# Mutating a nanobody against a Complex 1 LYR protein

The target is a Complex 1 LYR protein domain-containing protein from saccharomyceta.

Target sequence: MARRLSGLQRDVLSLYKQCMKVTYTKPRATQHHWRNYLREEFHKYLHLPKKQFSTIEHLLRTGNRKLEMFLNPQIKDIH

Starting nanobody, numbered sequentially along the chain: QVQLVESGGGSVQAGGSLRLSCAASGSTALIQKYGWFRQAPGKEREGVAALNTEDGSTYYADSVKGRFTVSLDNAKNTVYLQMNSLKPEDTALYYCAARLFAYYSKFRPEFVNYWGQGTQVTVSA

Structure prediction before any mutation:
Amino acid sequence: MARRLSGLQRDVLSLYKQCMKVTYTKPRATQHHWRNYLREEFHKYLHLPKKQFSTIEHLLRTGNRKLEMFLNPQIKDIH
Amino acid sequence: QVQLVESGGGSVQAGGSLRLSCAASGSTALIQKYGWFRQAPGKEREGVAALNTEDGSTYYADSVKGRFTVSLDNAKNTVYLQMNSLKPEDTALYYCAARLFAYYSKFRPEFVNYWGQGTQVTVSA
Repeated sequence: MARRLSGLQRDVLSLYKQCMKVTYTKPRATQHHWRNYLREEFHKYLHLPKKQFSTIEHLLRTGNRKLEMFLNPQIKDIH
Repeated sequence: QVQLVESGGGSVQAGGSLRLSCAASGSTALIQKYGWFRQAPGKEREGVAALNTEDGSTYYADSVKGRFTVSLDNAKNTVYLQMNSLKPEDTALYYCAARLFAYYSKFRPEFVNYWGQGTQVTVSA
């Protein structure tokens, strides 16, 4: 049986995609720090059961706020 | 850092038309959704129309479907709301909104990243 993505899983992937685009605006020397951080954070979403809608929506809201913060050019690196 | 500036609001008699504009500037390449919300006095802010910038798909609230049309001019980074057959119930402060990722489940104000200052639309009977 083929695996089907839920609307929330598509939203998580969309958020991940947008965050990865932001890494290209960071100094080249730090871009791999950003990508490592983002991979680890979004890996946590992959372990959540699809039916945990309220938890996934909360993570999307906080992730959306983090994306806004990451767009700030004064934030150059992440550890 | 996205700025949204609305224009085109005003007063019109019922049955008339207005076209709202929202000029977007700054880091707009990451915007996945533009939309319009409105807030009447004593009411909560409600979604009116939205447009997905990647596939061009649109959403309309039932109360405006068939009367309002949202569109995007990519060259000018400007979102429009064409409002036809206006009713007194359409009287509200209209806000342009932008979102950094496509949230396919709902177009809700808590997921909006950037807001305009709003433009008033007044429809008299």

All structures and binding outcomes described here are computed predictions, not measurements.

## CDR3 against the target helices

The first mutant, Tyr103Leu in the binder's CDR3 loop, underperforms the starting design in silico. The tyrosine rests against target Asp11 and Leu60, whereas the leucine version cannot be placed reliably on the target. The aromatic ring may span these two helices better, and the starting design remains the current lead.

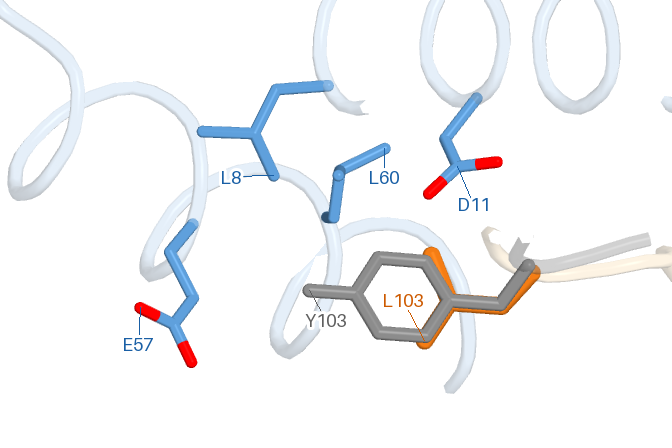
Tyr103Leu, with the old side chain in gray, the new one in orange, and target Leu8, Asp11, Glu57 and Leu60 in blue. In every panel, a dashed line is a polar contact in that particular model; the discussion ignores those that don't recur across predictions.

Phe101Leu/Ala102Asp/Tyr114Pro, all in CDR3, is predicted to be severely damaging. In the lead, Phe101 lies against target Ser14, Leu15 and Asn64, Ala102 makes a backbone hydrogen bond with Ser14, and Tyr114 grazes target Leu71. The mutant has no dependable pose. A buried charge or a proline-constrained backbone could be responsible, but the effects cannot be separated.

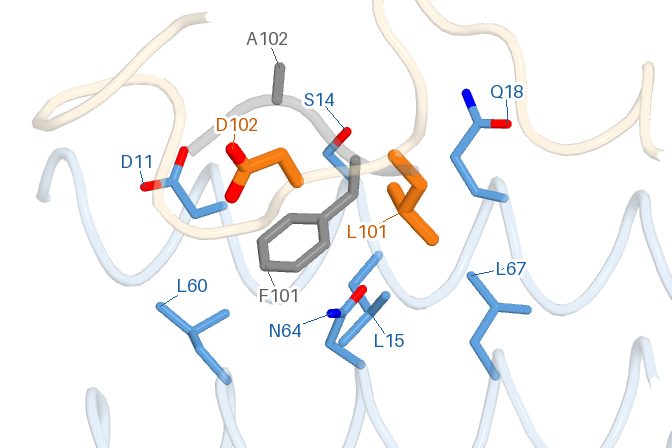
Phe101Leu and Ala102Asp near target Ser14, Leu15 and Asn64.

With Val112Leu in CDR3, the modelled interaction gets much weaker. Valine only brushes target Arg65 and Glu68, yet replacing it leaves no convincing complex. Such light contacts do not explain the loss; perhaps the β-branched valine supports the loop's shape.

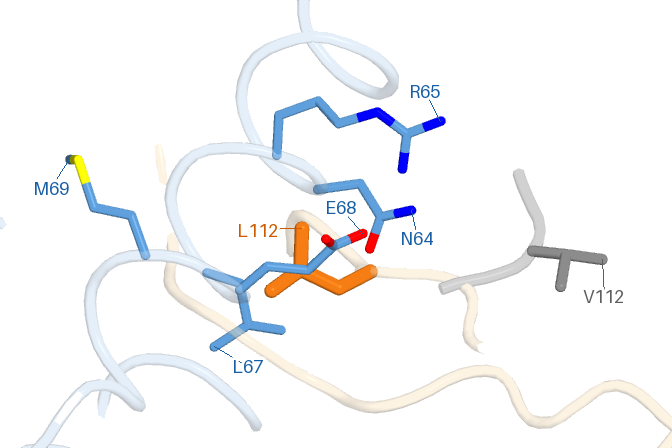
Val112Leu, laid onto the earlier design's pose, near target Asn64, Arg65 and Glu68.

The CDR3 mutant Tyr104Val/Ser105Gly/Phe111Leu underperforms by a wide margin in silico. Originally, Tyr104 leans on target Arg10, both its backbone and Ser105 hydrogen-bond to target Asp11, and Phe111 covers target Leu60 and Arg61. With all three side chains smaller, the binder's placement becomes uncertain, possibly because both helices lose contact at once.

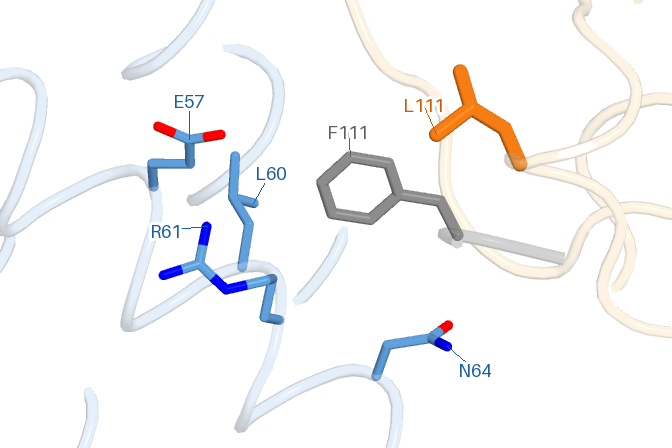
Phe111Leu beside target Glu57, Leu60, Arg61 and Asn64.

## CDR1 and CDR3 around target Gln18 and Leu71

Leu30Phe in CDR1 outperforms the starting design in silico and becomes the current lead. Phenylalanine keeps leucine's backbone hydrogen bond to target Gln18 and its contacts with Lys21 and Leu71, while also reaching target Val22 and Thr25. This broader nonpolar coverage appears to suit the patch. Elsewhere, binder Gln32 gains a hydrogen bond to target Ser14, while binder Glu54 and Ser105 lose their links to target Lys17 and Asp11, respectively.

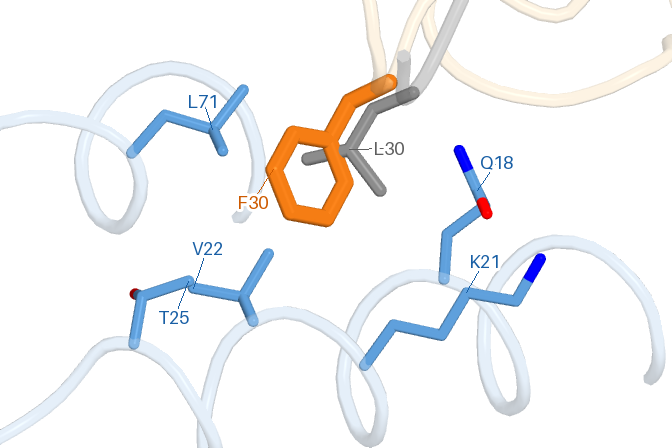
Leu30Phe with target Gln18, Lys21, Val22, Thr25 and Leu71.

Phe101Val in CDR3 is predicted to be highly advantageous and is carried forward. The ring touches target Asp11, Ser14, Leu15, Leu60 and Asn64, whereas valine keeps to Ser14, Leu15 and Gln18 on one helix. Binder Tyr103 now contacts and hydrogen-bonds to target Asn64, although binder Gln32, Ala102 and Asn113 give up hydrogen bonds. A compact side chain may let the loop settle better between the helices. The earlier leucine here came with other mutations, so it does not test that idea.

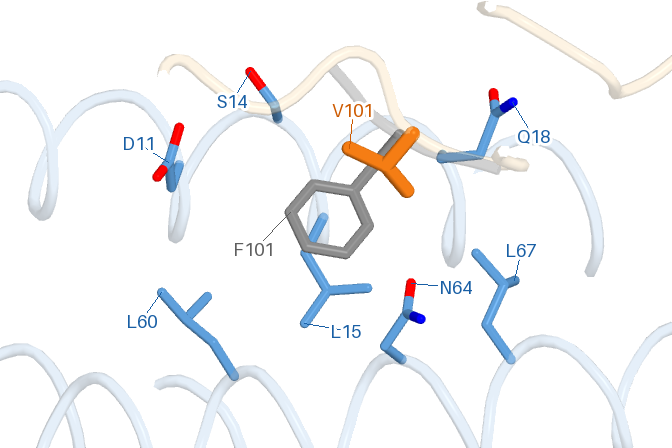
Phe101Val among target Ser14, Leu15, Gln18, Leu60 and Asn64.

Tyr114Lys, at the end of CDR3, leaves the modelled interaction essentially unchanged and is not kept. Tyrosine skims target Glu68 and Leu71, and lysine finds no lasting partner. A nearby opposite charge does not guarantee a salt bridge.

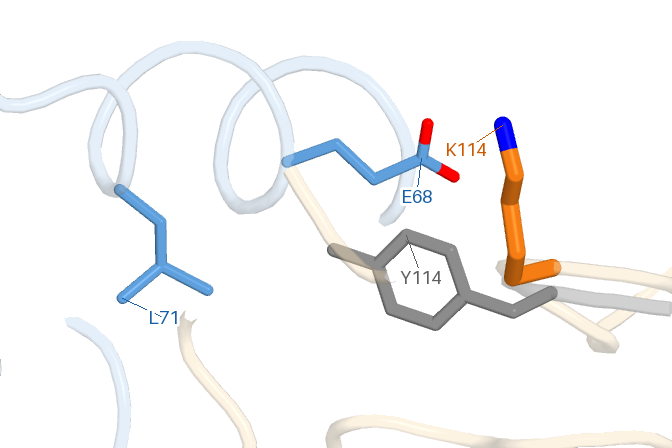
Tyr114Lys beside target Glu68 and Leu71.

The modelled interaction gets weaker with Ala29Ser/Phe30Leu/Lys106Arg, so the lead stands. Binder positions 29 in CDR1 and 106 in CDR3 make no persistent target contact before or after. Restoring Leu30 gives up target Val22 and Thr25, the likeliest cause given the earlier single mutation there.

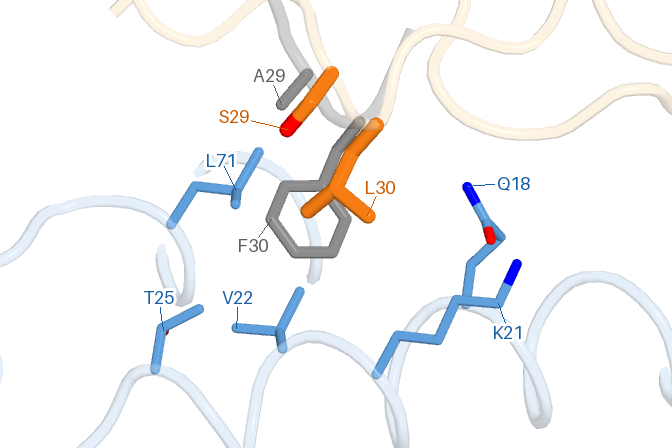
Phe30Leu and Ala29Ser with target Lys21, Val22, Thr25 and Leu71.

## CDR3 around target Asp11, Glu57 and Asn64

Tyr103Asp is predicted to be damaging and is dropped. The lead's tyrosine sits against target Asp11 and Asn64 and hydrogen-bonds to the latter, while aspartate hardly reaches Asp11. Binder Tyr104 also loses contact with target Gly7. Charge repulsion may contribute, but since neutral leucine also underperforms here, loss of the tyrosine's reach is the simpler inference.

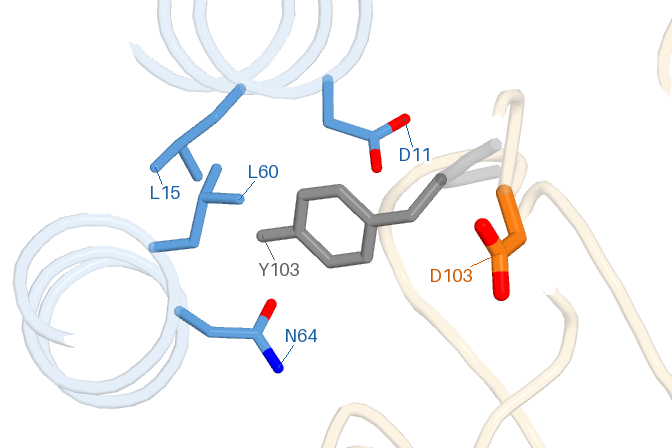
Tyr103Asp with target Asp11, Leu15, Leu60 and Asn64.

With Arg99Gln/Lys106Arg/Glu110Asp, the modelled interaction gets stronger, and this mutant becomes the current lead. Binder position 99 has no stable target contact in either form. Unlike the lysine, Arg106 forms salt bridges with target Asp11 and Glu57, and binder Ser105 again hydrogen-bonds to Asp11. Asp110 keeps glutamate's contact with target Arg61, adding a salt bridge to it and a backbone hydrogen bond to target Arg65, though it approaches the like-charged Glu57. Arginine seems well suited to this acidic patch, but it made no such bridges in the earlier triple mutant, so its role may depend on its neighbours.

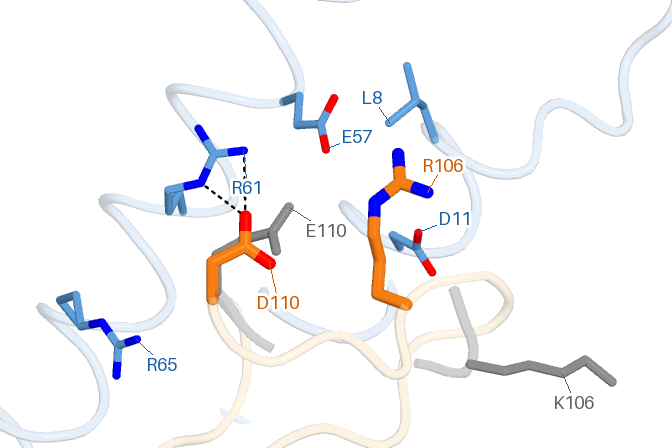
Glu110Asp and Lys106Arg with target Asp11, Glu57, Arg61 and Arg65.

Asn113Leu underperforms the current lead in silico. Asparagine hydrogen-bonds to target Glu68 and the backbone of target Asn64, whereas leucine merely rests against Asn64 and Arg65. Binder Tyr114 picks up Glu68, and binder Phe111 loses Asn64. Nonpolar contact apparently cannot replace the amide's bonds, and Asn113 stays.

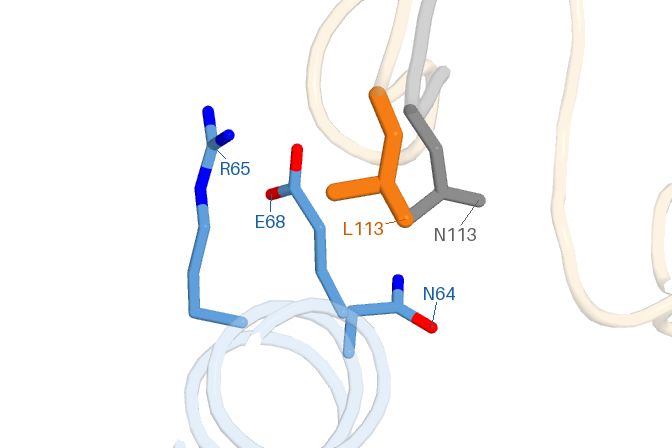
Asn113Leu beside target Asn64, Arg65 and Glu68.

Tyr104Thr is predicted to be tolerated, without a gain, so tyrosine is retained. Threonine loses the ring's contacts with target Gly7 and Arg10, but keeps the backbone hydrogen bond to target Asp11 and adds one through its hydroxyl. These changes may roughly cancel.

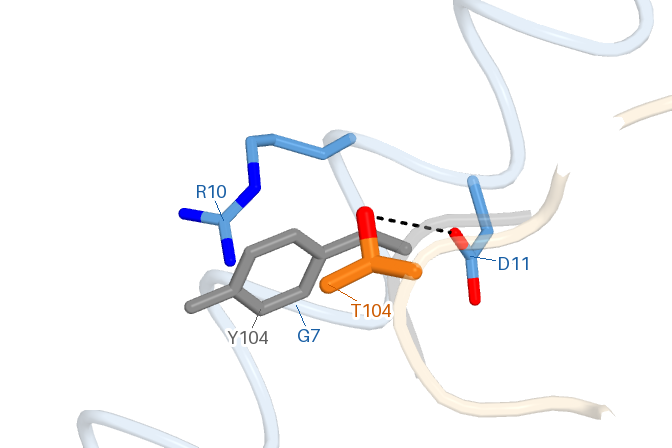
Tyr104Thr with target Gly7, Arg10 and Asp11.

The reversion Asp110Glu performs on a par with the lead in silico and is not adopted. Glutamate still touches target Arg61, but loses the salt bridge and the backbone bond to target Arg65 while avoiding the like charge of target Glu57. This suggests that the earlier gain owes more to Arg99Gln, Lys106Arg or both.

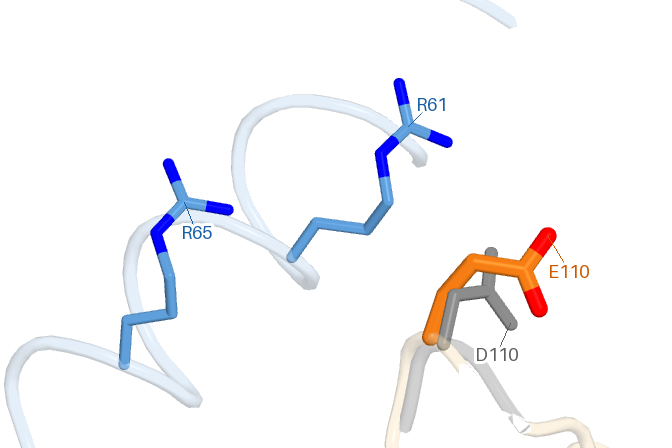
Asp110Glu beside target Arg61 and Arg65.

## The target's Leu67 patch and the interface rim

Leu100Lys in CDR3 makes the modelled interaction far weaker and is discarded. Lysine preserves leucine's backbone bond to target Gln18 and its contacts with target Leu67, Glu68 and Leu71, and even forms a salt bridge with Glu68. However, binder Asn113 loses its hold on that glutamate, which now bonds to binder Tyr114. Placing a charge among leucines and displacing an existing partner probably costs more than the bridge returns.

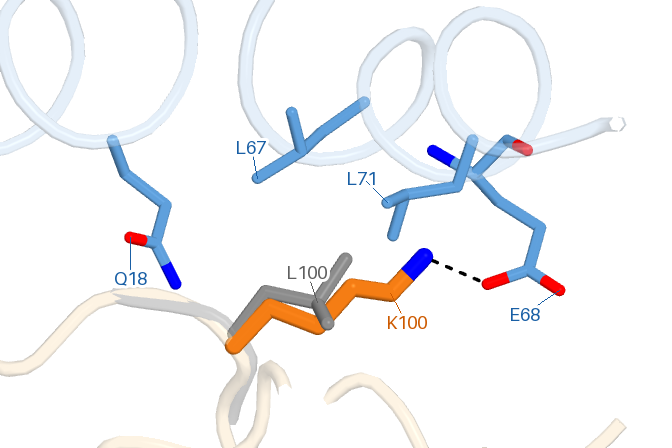
Leu100Lys among target Gln18, Leu67, Glu68 and Leu71.

Arg108Thr in CDR3 is predicted to be neutral, leaving the lead as it is. Arginine pairs with target Glu57 but lies near the positive target Arg61, while threonine makes no sustained contact. Removing an attraction together with a repulsion may explain the balance.

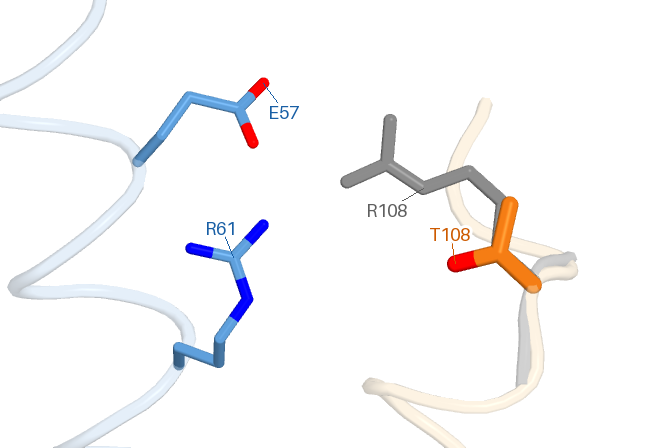
Arg108Thr with target Glu57 and Arg61.

Glu54Asp/Pro109Trp/Tyr114Leu underperforms heavily in silico and is not kept. In the lead, Glu54 in CDR2 forms a salt bridge with target Lys21. In CDR3, Pro109 lightly touches target Arg65, as Tyr114 does target Glu68 and Leu71. The mutant yields no trustworthy pose. A shortened acid or the loss of a loop-stiffening proline could matter, but no single mutation can be blamed.

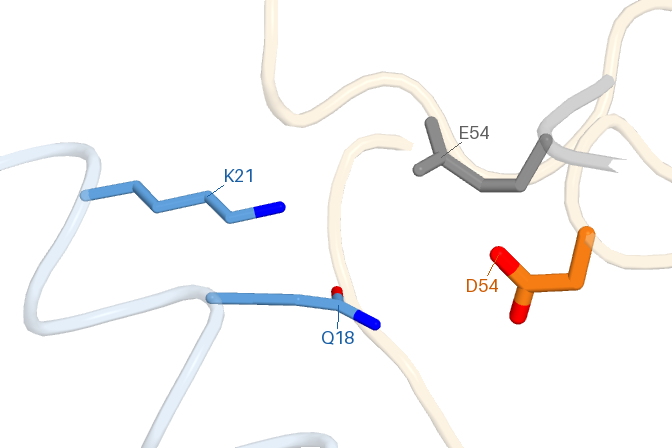
Glu54Asp beside target Gln18 and Lys21.

## The interface as a whole

The best design carries Leu30Phe/Arg99Gln/Phe101Val/Lys106Arg/Glu110Asp. It far outperforms the starting nanobody in silico, and its interface is predicted with confidence.

Final sequence: QVQLVESGGGSVQAGGSLRLSCAASGSTAFIQKYGWFRQAPGKEREGVAALNTEDGSTYYADSVKGRFTVSLDNAKNTVYLQMNSLKPEDTALYYCAAQLVAYYSRFRPDFVNYWGQGTQVTVSA

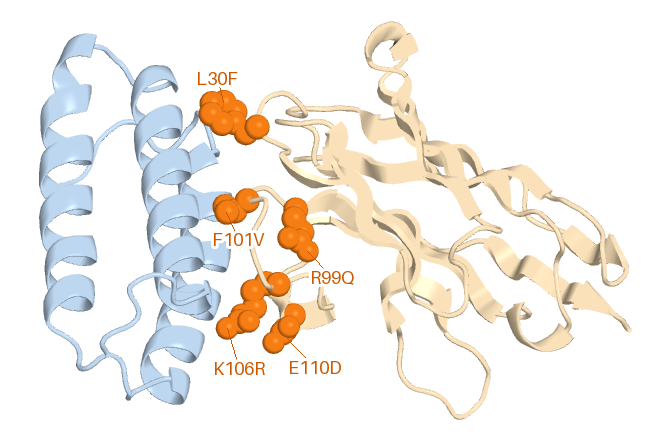
The final complex, with the target in pale blue, the binder in pale orange and side chains that differ from the start as orange spheres.

The predictions favor a binder whose nonpolar side chains are sized to their sites. These are an aromatic Phe30 reaching target Val22 and Thr25, an uncharged Leu100 against target Leu67 and Leu71, and a compact Val101 by target Leu15. Binder Tyr103 spans the helices, and Phe111, never mutated alone, covers target Leu60 and Arg61.

Around this core, the predictions favor an amide at binder position 113 for target Asn64 and Glu68 and, less certainly, Arg106 facing target Asp11 and Glu57 in a loop that also carries Gln99. Binder positions 104, 108, 110 and 114 each tolerate the single substitution tried.

The changes to avoid in the binder, on these predictions, are a positive charge at 100, a return to phenylalanine at 101, leucine or aspartate at 103, and leucine at 112 or 113. Neither an added salt bridge nor a light original contact ensures that a mutation will fare well.